# Mutating a nanobody against ribosomal protein bL21

The target was the bacterial large ribosomal subunit protein bL21: MLAVVDILGQQFKVTENTKYYVPKLKAEPETEVTFDKVLLVNDGKTTKIGSPVVSGVKVTAKVLEHIKDDKVIVFKKKRRISYRKTHGHRQHLTRIEVLKIG

The starting nanobody, numbered sequentially along its chain: QVQLVESGGGSVQAGGSLRLSCAASGYTSSLDAMGWFRQAPGKEREGVAALEIEYGITYYADSVKGRFTVSLDNAKNTVYLQMNSLKPEDTALYYCAAALDPKDYILKAENYNYWGQGTQVTVSA

Here is the predicted structure of the unmutated complex.
Amino acid sequence: MLAVVDILGQQFKVTENTKYYVPKLKAEPETEVTFDKVLLVNDGKTTKIGSPVVSGVKVTAKVLEHIKDDKVIVFKKKRRISYRKTHGHRQHLTRIEVLKIG
Amino acid sequence: QVQLVESGGGSVQAGGSLRLSCAASGYTSSLDAMGWFRQAPGKEREGVAALEIEYGITYYADSVKGRFTVSLDNAKNTVYLQMNSLKPEDTALYYCAAALDPKDYILKAENYNYWGQGTQVTVSA
Repeated sequence: MLAVVDILGQQFKVTENTKYYVPKLKAEPETEVTFDKVLLVNDGKTTKIGSPVVSGVKVTAKVLEHIKDDKVIVFKKKRRISYRKTHGHRQHLTRIEVLKIG
Repeated sequence: QVQLVESGGGSVQAGGSLRLSCAASGYTSSLDAMGWFRQAPGKEREGVAALEIEYGITYYADSVKGRFTVSLDNAKNTVYLQMNSLKPEDTALYYCAAALDPKDYILKAENYNYWGQGTQVTVSA
């Protein structure tokens, strides 16, 4: 079973028993979370599309860890004193395991 | 400026179910989260379940996952806690709470601005 779920304004294509990095959630590891903004569900035969969400369907997940992902934002180059400078803007992410769709 | 009124507490045998309600009134448009906390005698208040109002994300303590469900009826400004498969260790005074900004952890009581009076839940063996 596959779903498209809106998590904190971003959309994720998810399946059961699979791990994903999502925007930071407000929970300690091992906390169970549920997302109710399910936009689409496919069970292998039929597709339900939400208007705007599929009613009666939720995605249940478990928080595994929180991380900061280092992104290298390269660029400011100027002559004479310029060098490529890495600006560390870390995304705060949460790793989840999807337990159940539906 | 926000008032919270709980109801639905009571006594039940282990394995039973209860549904708590919390009606919010006043200036509720600034709230980012609502949730349920509980305190058993001699213990610290602990988070049970909470929701982020804008994004529809609900969070559950490990001790209640799979058994409790938190939900919000926006039209009535009412949050519910459906408690199934109750155990004697769920016995506590249950509080509804609301937060302007739950910060990093939605199940931390210190992040909540408004509190109800509490409703007692007693689960007998």

All structures and binding effects here come from computation, and none was measured.

1. With I106L introduced in CDR3, the nanobody's predicted affinity for the target rose sharply. Both isoleucine and leucine lay against K26, in a target loop, and made a backbone-to-backbone hydrogen bond with it. The neighbors shifted, though: binder Y105 gained contact with K26, E52 stopped packing against it but kept its salt bridge, and Y59 lost a hydrogen bond to its backbone. Leucine branches farther from the main chain, which may have let CDR3 settle better around the lysine. This became the working design, the basis for further mutation and comparison.

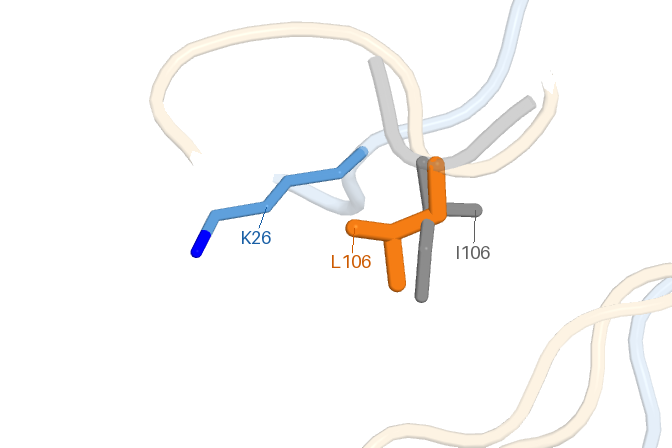
I106L beside target K26, with the old side chain in gray, the new one in orange and the target in blue. The close-ups each come from a single predicted structure, whose polar contacts are dashed; only those that persist from model to model count as bonds in the text.

2. For D104E, also in CDR3, the computed result was parity with the working design. The aspartate only grazed target K26, and the longer glutamate did the same. A salt bridge appeared between binder K108 and target E28 but brought no net benefit, perhaps because exposed charges are already well served by water. The mutation was not kept.

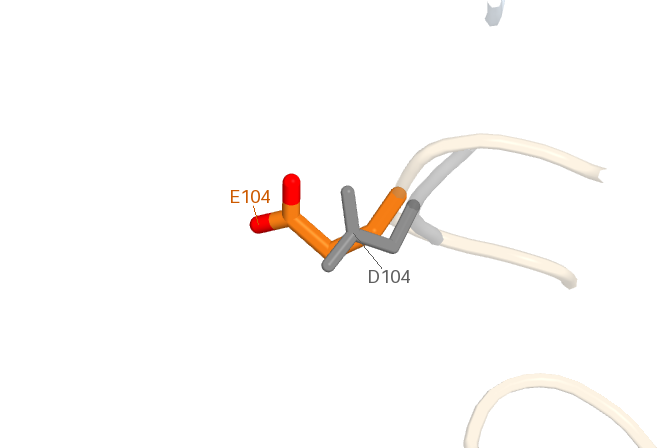
D104E, with no target residue near enough to draw.

3. According to the prediction, I57V in CDR2 bound worse than the working design. I57 had rested against target L8 and F35, and valine, one carbon shorter, reached only F35. Binder Y55 picked up contact with target G9, but the E52 salt bridge to target K26 and the G56 backbone bond to target D36 both disappeared. The isoleucine seemed to hold CDR2 in place on this hydrophobic patch, and it stayed.

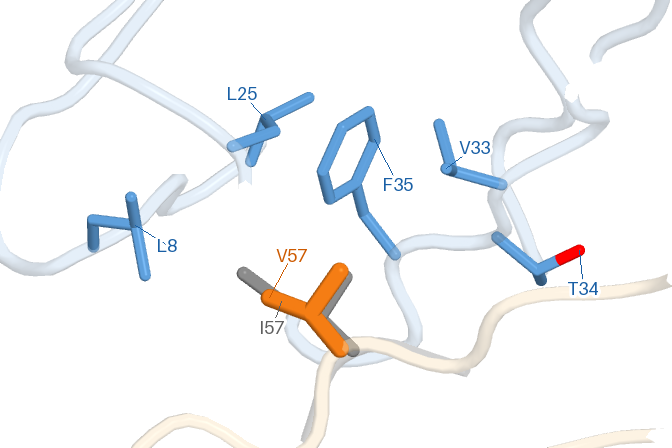
I57V among target L8, L25, V33, T34 and F35.

4. The E54K design, with a charge reversal in CDR2, outperformed the working design in modelled binding. Either residue used its backbone to hydrogen bond with target K37, and nothing changed elsewhere, so the contacts did not explain the gain. Removing a negative charge in the general vicinity of target D36 could have helped, but that is only a guess. E54K joined I106L in the working design.

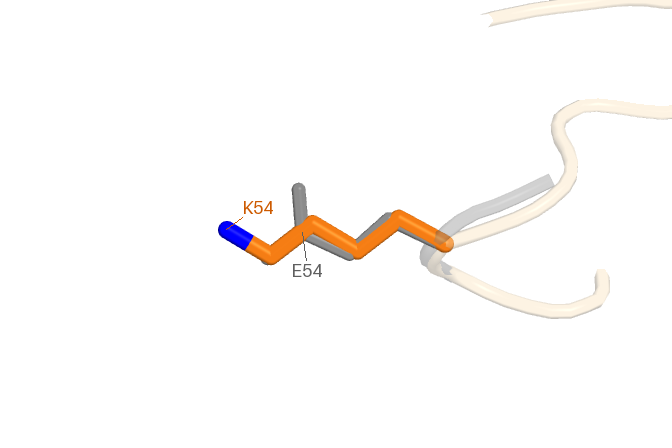
E54K, with no target residue within drawing range.

5. Once D104E was made again, now alongside K54, the nanobody was predicted to grip the target about as tightly as the working design did. As before, either acid merely brushed target K26, and binder K108 formed a salt bridge with target E28. The same neutral result in two backgrounds suggested that the length of this acidic side chain mattered little. D104 was retained.

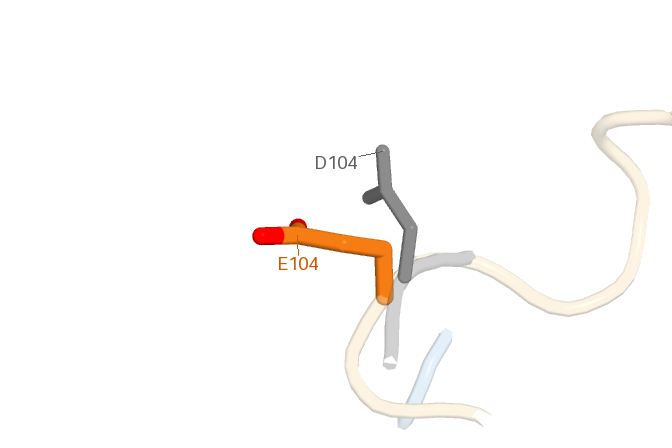
D104E in the K54 background, with no target residue close enough to show.

6. With Y55I in CDR2, predicted affinity fell. Isoleucine still met target L8, as the tyrosine had, and the only other difference was a new contact between binder Y59 and target T31. The contacts alone gave no clear cause. A broad aromatic ring may cover the leucine better than a compact, branched side chain can. The working design kept Y55.

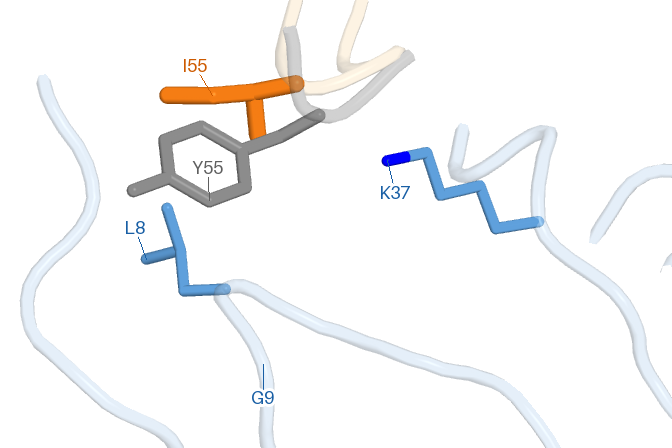
Y55I near target L8, G9 and K37.

7. With P102L introduced in CDR3, computed affinity dropped steeply. Leucine preserved the proline's backbone hydrogen bond to target K26 and added side-chain contact with it. However, binder E52 lost its salt bridge to that lysine and Y59 lost its packing there, while Y59 and Y60 gained contact with target T31 and E32, respectively. The larger residue probably crowded K26 away from its other partners, and giving up proline's rigidity may also have loosened CDR3. The mutation was discarded.

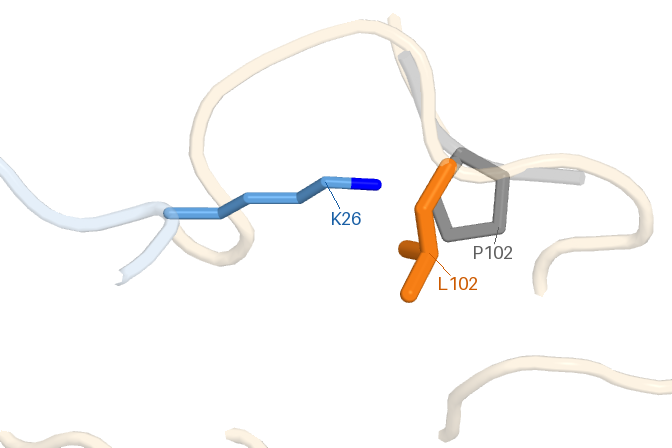
P102L next to target K26.

8. For L106I, which undid the first mutation, the predicted result was a loss relative to the working design. Isoleucine kept the backbone-to-backbone bond with target K26 but no longer packed against it. Binder Y59 regained its hydrogen bond to the K26 backbone, while P102 lost its bond to K26 and Y105 lost its contact with that residue. Both directions of the swap thus favored leucine, apparently for the way it arranged CDR3 around the lysine, and L106 stayed.

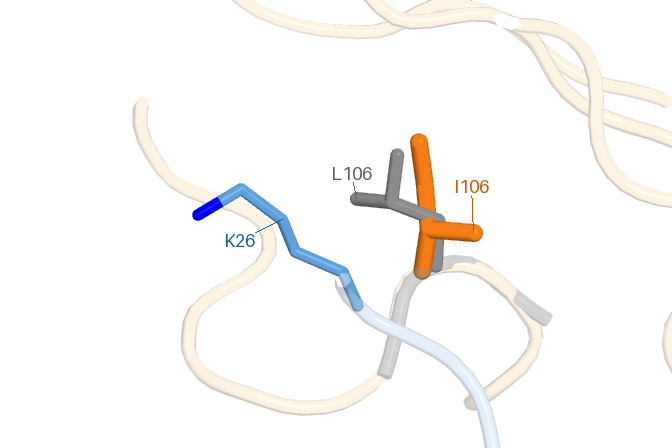
L106I alongside target K26.

9. According to the prediction, the design combining G56R in CDR2 with Y105D in CDR3 bound worse than the working design. R56 kept the backbone bond to target D36 and added contact with D36 and K37. Y105 had spread across target K26, A27 and E28, whereas aspartate gave up that packing and put a negative charge near E28. Lost ring contact and charge repulsion made Y105D the likelier culprit, but neither mutation was tested alone. Neither was carried forward.

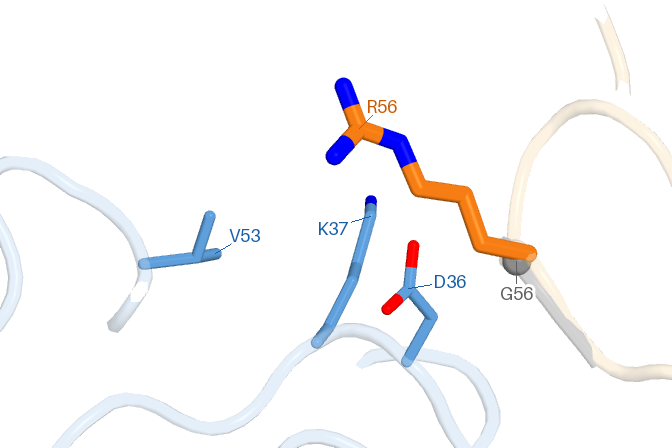
G56R with target D36, K37 and V53.

10. The design pairing K54D in CDR2 with L106N in CDR3 underperformed the working design by a wide margin in predicted binding. K54 had made a backbone bond to target K37, and L106 had both bonded to and lain against target K26. The mutant could not be placed reliably on the target, so its contacts were unknown. A polar asparagine would plausibly be a poor substitute for leucine against the hydrocarbon stem of K26, but the two effects could not be separated. The pair was dropped.

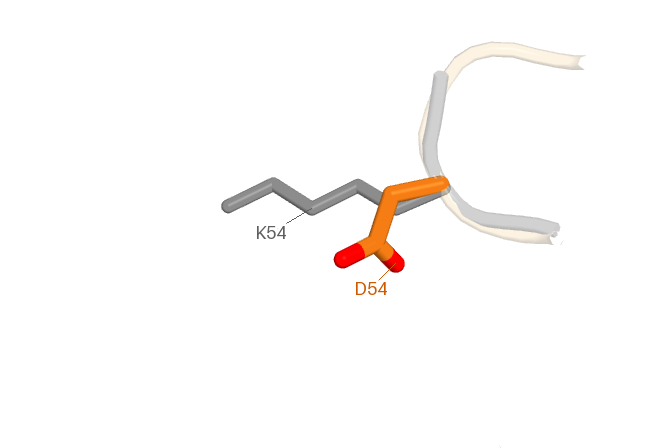
K54D, with the mutant overlaid on the earlier design's pose and no target residue near enough to draw.

11. Once I57L was made in CDR2, the nanobody was expected to grip the target far more loosely than the working design did. Leucine still touched target L8 and F35, yet the E52 salt bridge to K26 and the G56 backbone bond to D36 vanished, just as they had with valine. Hydrophobicity alone was evidently not enough. Valine has isoleucine's branching without its length, and leucine has its size with different branching, so this site probably needed both features. I57 remained.

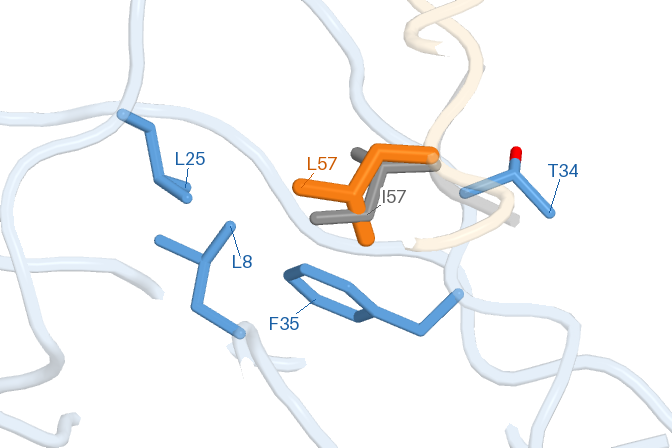
I57L among target L8, L25, T34 and F35.

12. With G56S and T58S together in CDR2, predicted affinity rose. The backbone-to-backbone bonds from binder position 56 to target D36 and from 58 to target T34 both survived, and S56 added contact with target K37. Small side chains seemed to suit this stretch, where the nanobody's main chain ran along a target strand. The K37 contact may have helped, although the credit could not be assigned to either serine alone. Both entered the working design.

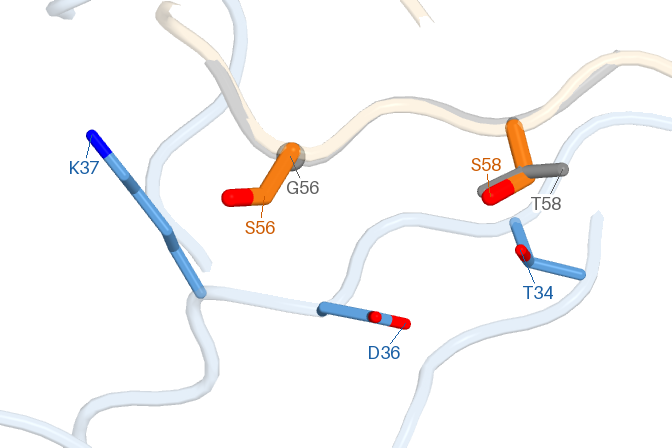
G56S and T58S beside target T34, D36 and K37.

13. For K54E, which restored the original CDR2 glutamate, the computed result was a tie with the working design. The backbone bond to target K37 persisted, though binder S56 lost its contact with that residue. This tempered the earlier result for E54K: lysine's advantage was not apparent once the two serines were present, so it may have depended on context. With nothing gained by reverting, K54 stayed.

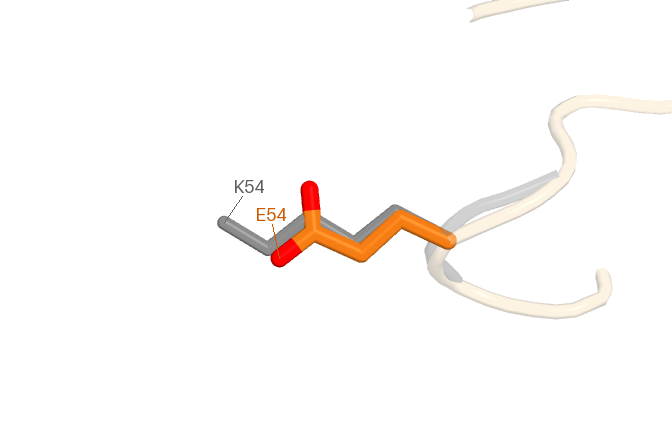
K54E, with no target residue close enough to appear.

14. According to the prediction, the design carrying D101N and A109E in CDR3 bound much like the working design. Neither position had a consistent contact with the target before or after mutation, which probably explains why the changes in charge had little net effect. Binder P102 lost its backbone bond to target K26 without an evident penalty. The pair was not adopted.

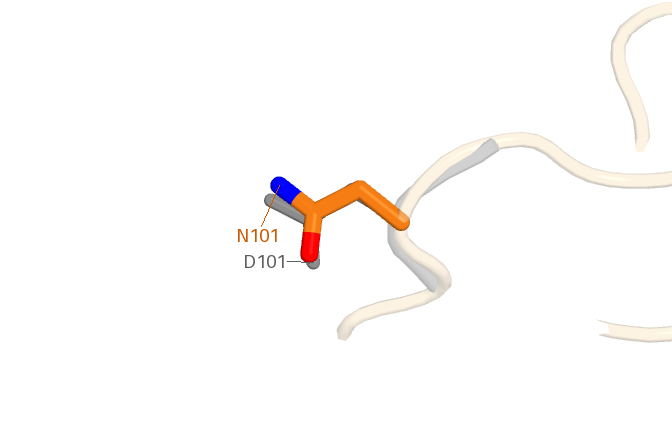
D101N, with no target residue in drawing range.

15. The S58N design, altered in CDR2, matched the working design in modelled binding. Asparagine maintained the backbone pairing with target T34 and added side-chain hydrogen bonds to T34 and D36. Surface hydrogen bonds often just replace bonds to water, which may be why these brought no improvement. The working design kept S58.

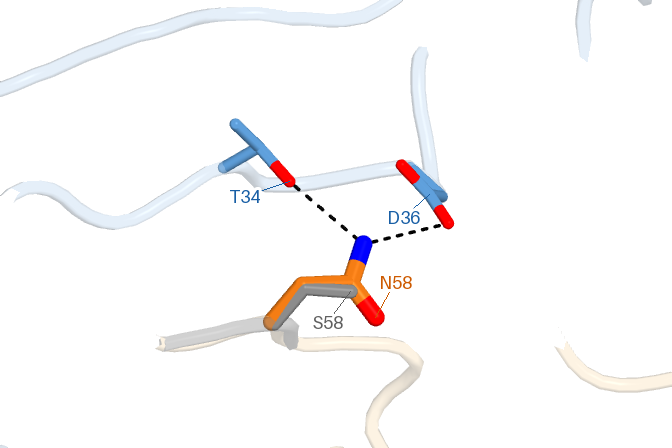
S58N next to target T34 and D36.

16. Once D104Y and L107A were made in CDR3, the nanobody was predicted to hold the target more loosely than the working design did. Tyrosine only skimmed target K26, as aspartate had, and alanine lost the leucine's faint contact with target T31. Binder Y59 gained contact with T31 but left K26, and P102 lost its backbone bond to K26. These peripheral residues may have supported the loop's shape, though which mutation did the harm was unresolved. Both were set aside.

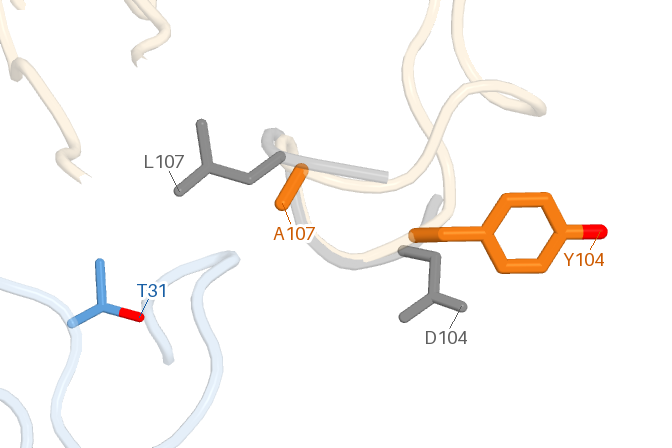
D104Y and L107A, shown with target T31.

17. With Y105F introduced in CDR3, predicted affinity held steady. The tyrosine in the working design lay against target K26, A27, E28 and H66, and phenylalanine reproduced all of those contacts. The aromatic ring therefore appeared to do the work, with little contribution from the hydroxyl. Y105 was left in place.

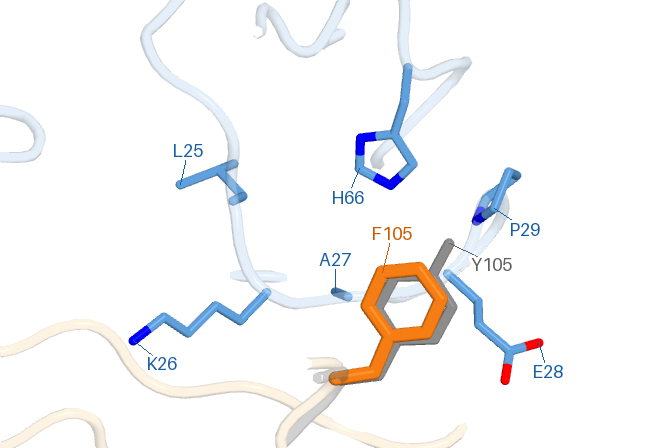
Y105F among target L25, K26, A27, E28, P29 and H66.

18. For E52V in CDR2, the predicted result was a large loss against the working design. The glutamate had formed a salt bridge with target K26, while the short, uncharged valine made no lasting target contact. Binder Y59 also left K26 and met target L25 and T31. This was the most direct evidence that the salt bridge mattered, and it fit the losses with I57V, I57L and P102L, each of which broke it indirectly. E52 was kept.

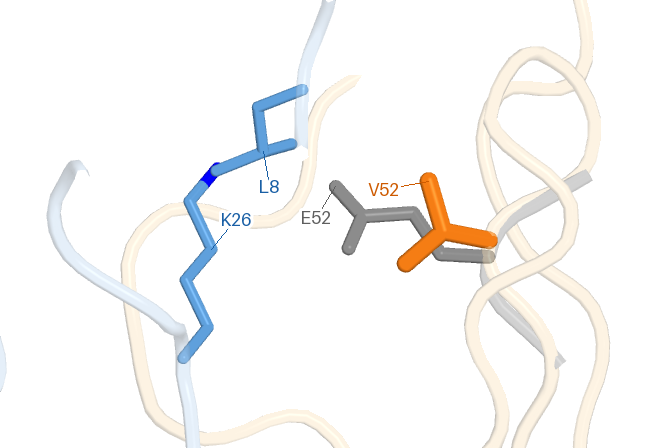
E52V with target L8 and K26.

The best design overall carried E54K, G56S, T58S and I106L. It was predicted to bind far better than the starting nanobody, with a confidently modelled interface.

Its sequence: QVQLVESGGGSVQAGGSLRLSCAASGYTSSLDAMGWFRQAPGKEREGVAALEIKYSISYYADSVKGRFTVSLDNAKNTVYLQMNSLKPEDTALYYCAAALDPKDYLLKAENYNYWGQGTQVTVSA

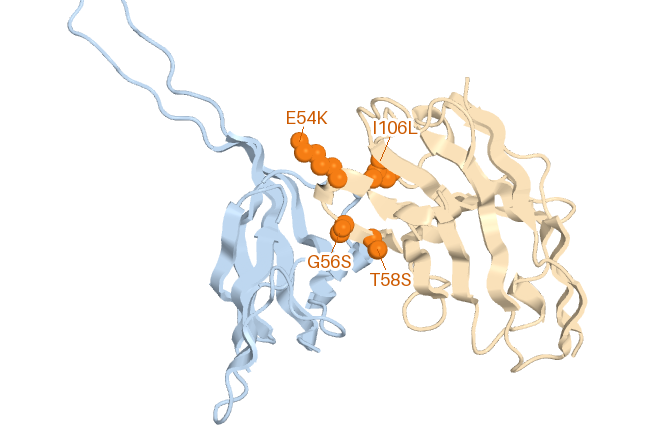
The whole final complex, with the target in pale blue, the nanobody in pale orange and the side chains that differ from the start as orange spheres.

The predictions favor a binder built around target K26. That means an acid at binder position 52 to pair with its charge, Y59 and L106 against its side chain, and a compact proline at 102. Leucine was preferred over isoleucine at 106. An aromatic ring at 105, either tyrosine or phenylalanine, covered the target's K26 to E28 loop and H66.

They also favor a close fit between CDR2 and the hydrophobic patch at target L8 and F35, with isoleucine specifically at binder 57 and tyrosine over isoleucine at 55. Backbone bonds from binder 56, 58 and 60 to target D36, T34 and E32 fastened the adjoining stretch, with framework K65 also resting against E32. Serines at 56 and 58 worked well as a pair, and asparagine was tolerated at 58. Position 54 bonded through its backbone, and the case for lysine there was mixed.

The changes to avoid, on these predictions, are those that break the salt bridge between binder E52 and target K26, add bulk at 102 or reshape 57. An acid at 105 facing target E28 and a polar residue at 106 are also suspect, although each was tested only with another mutation. Extra polar contacts at the edge of the interface brought no computed benefit.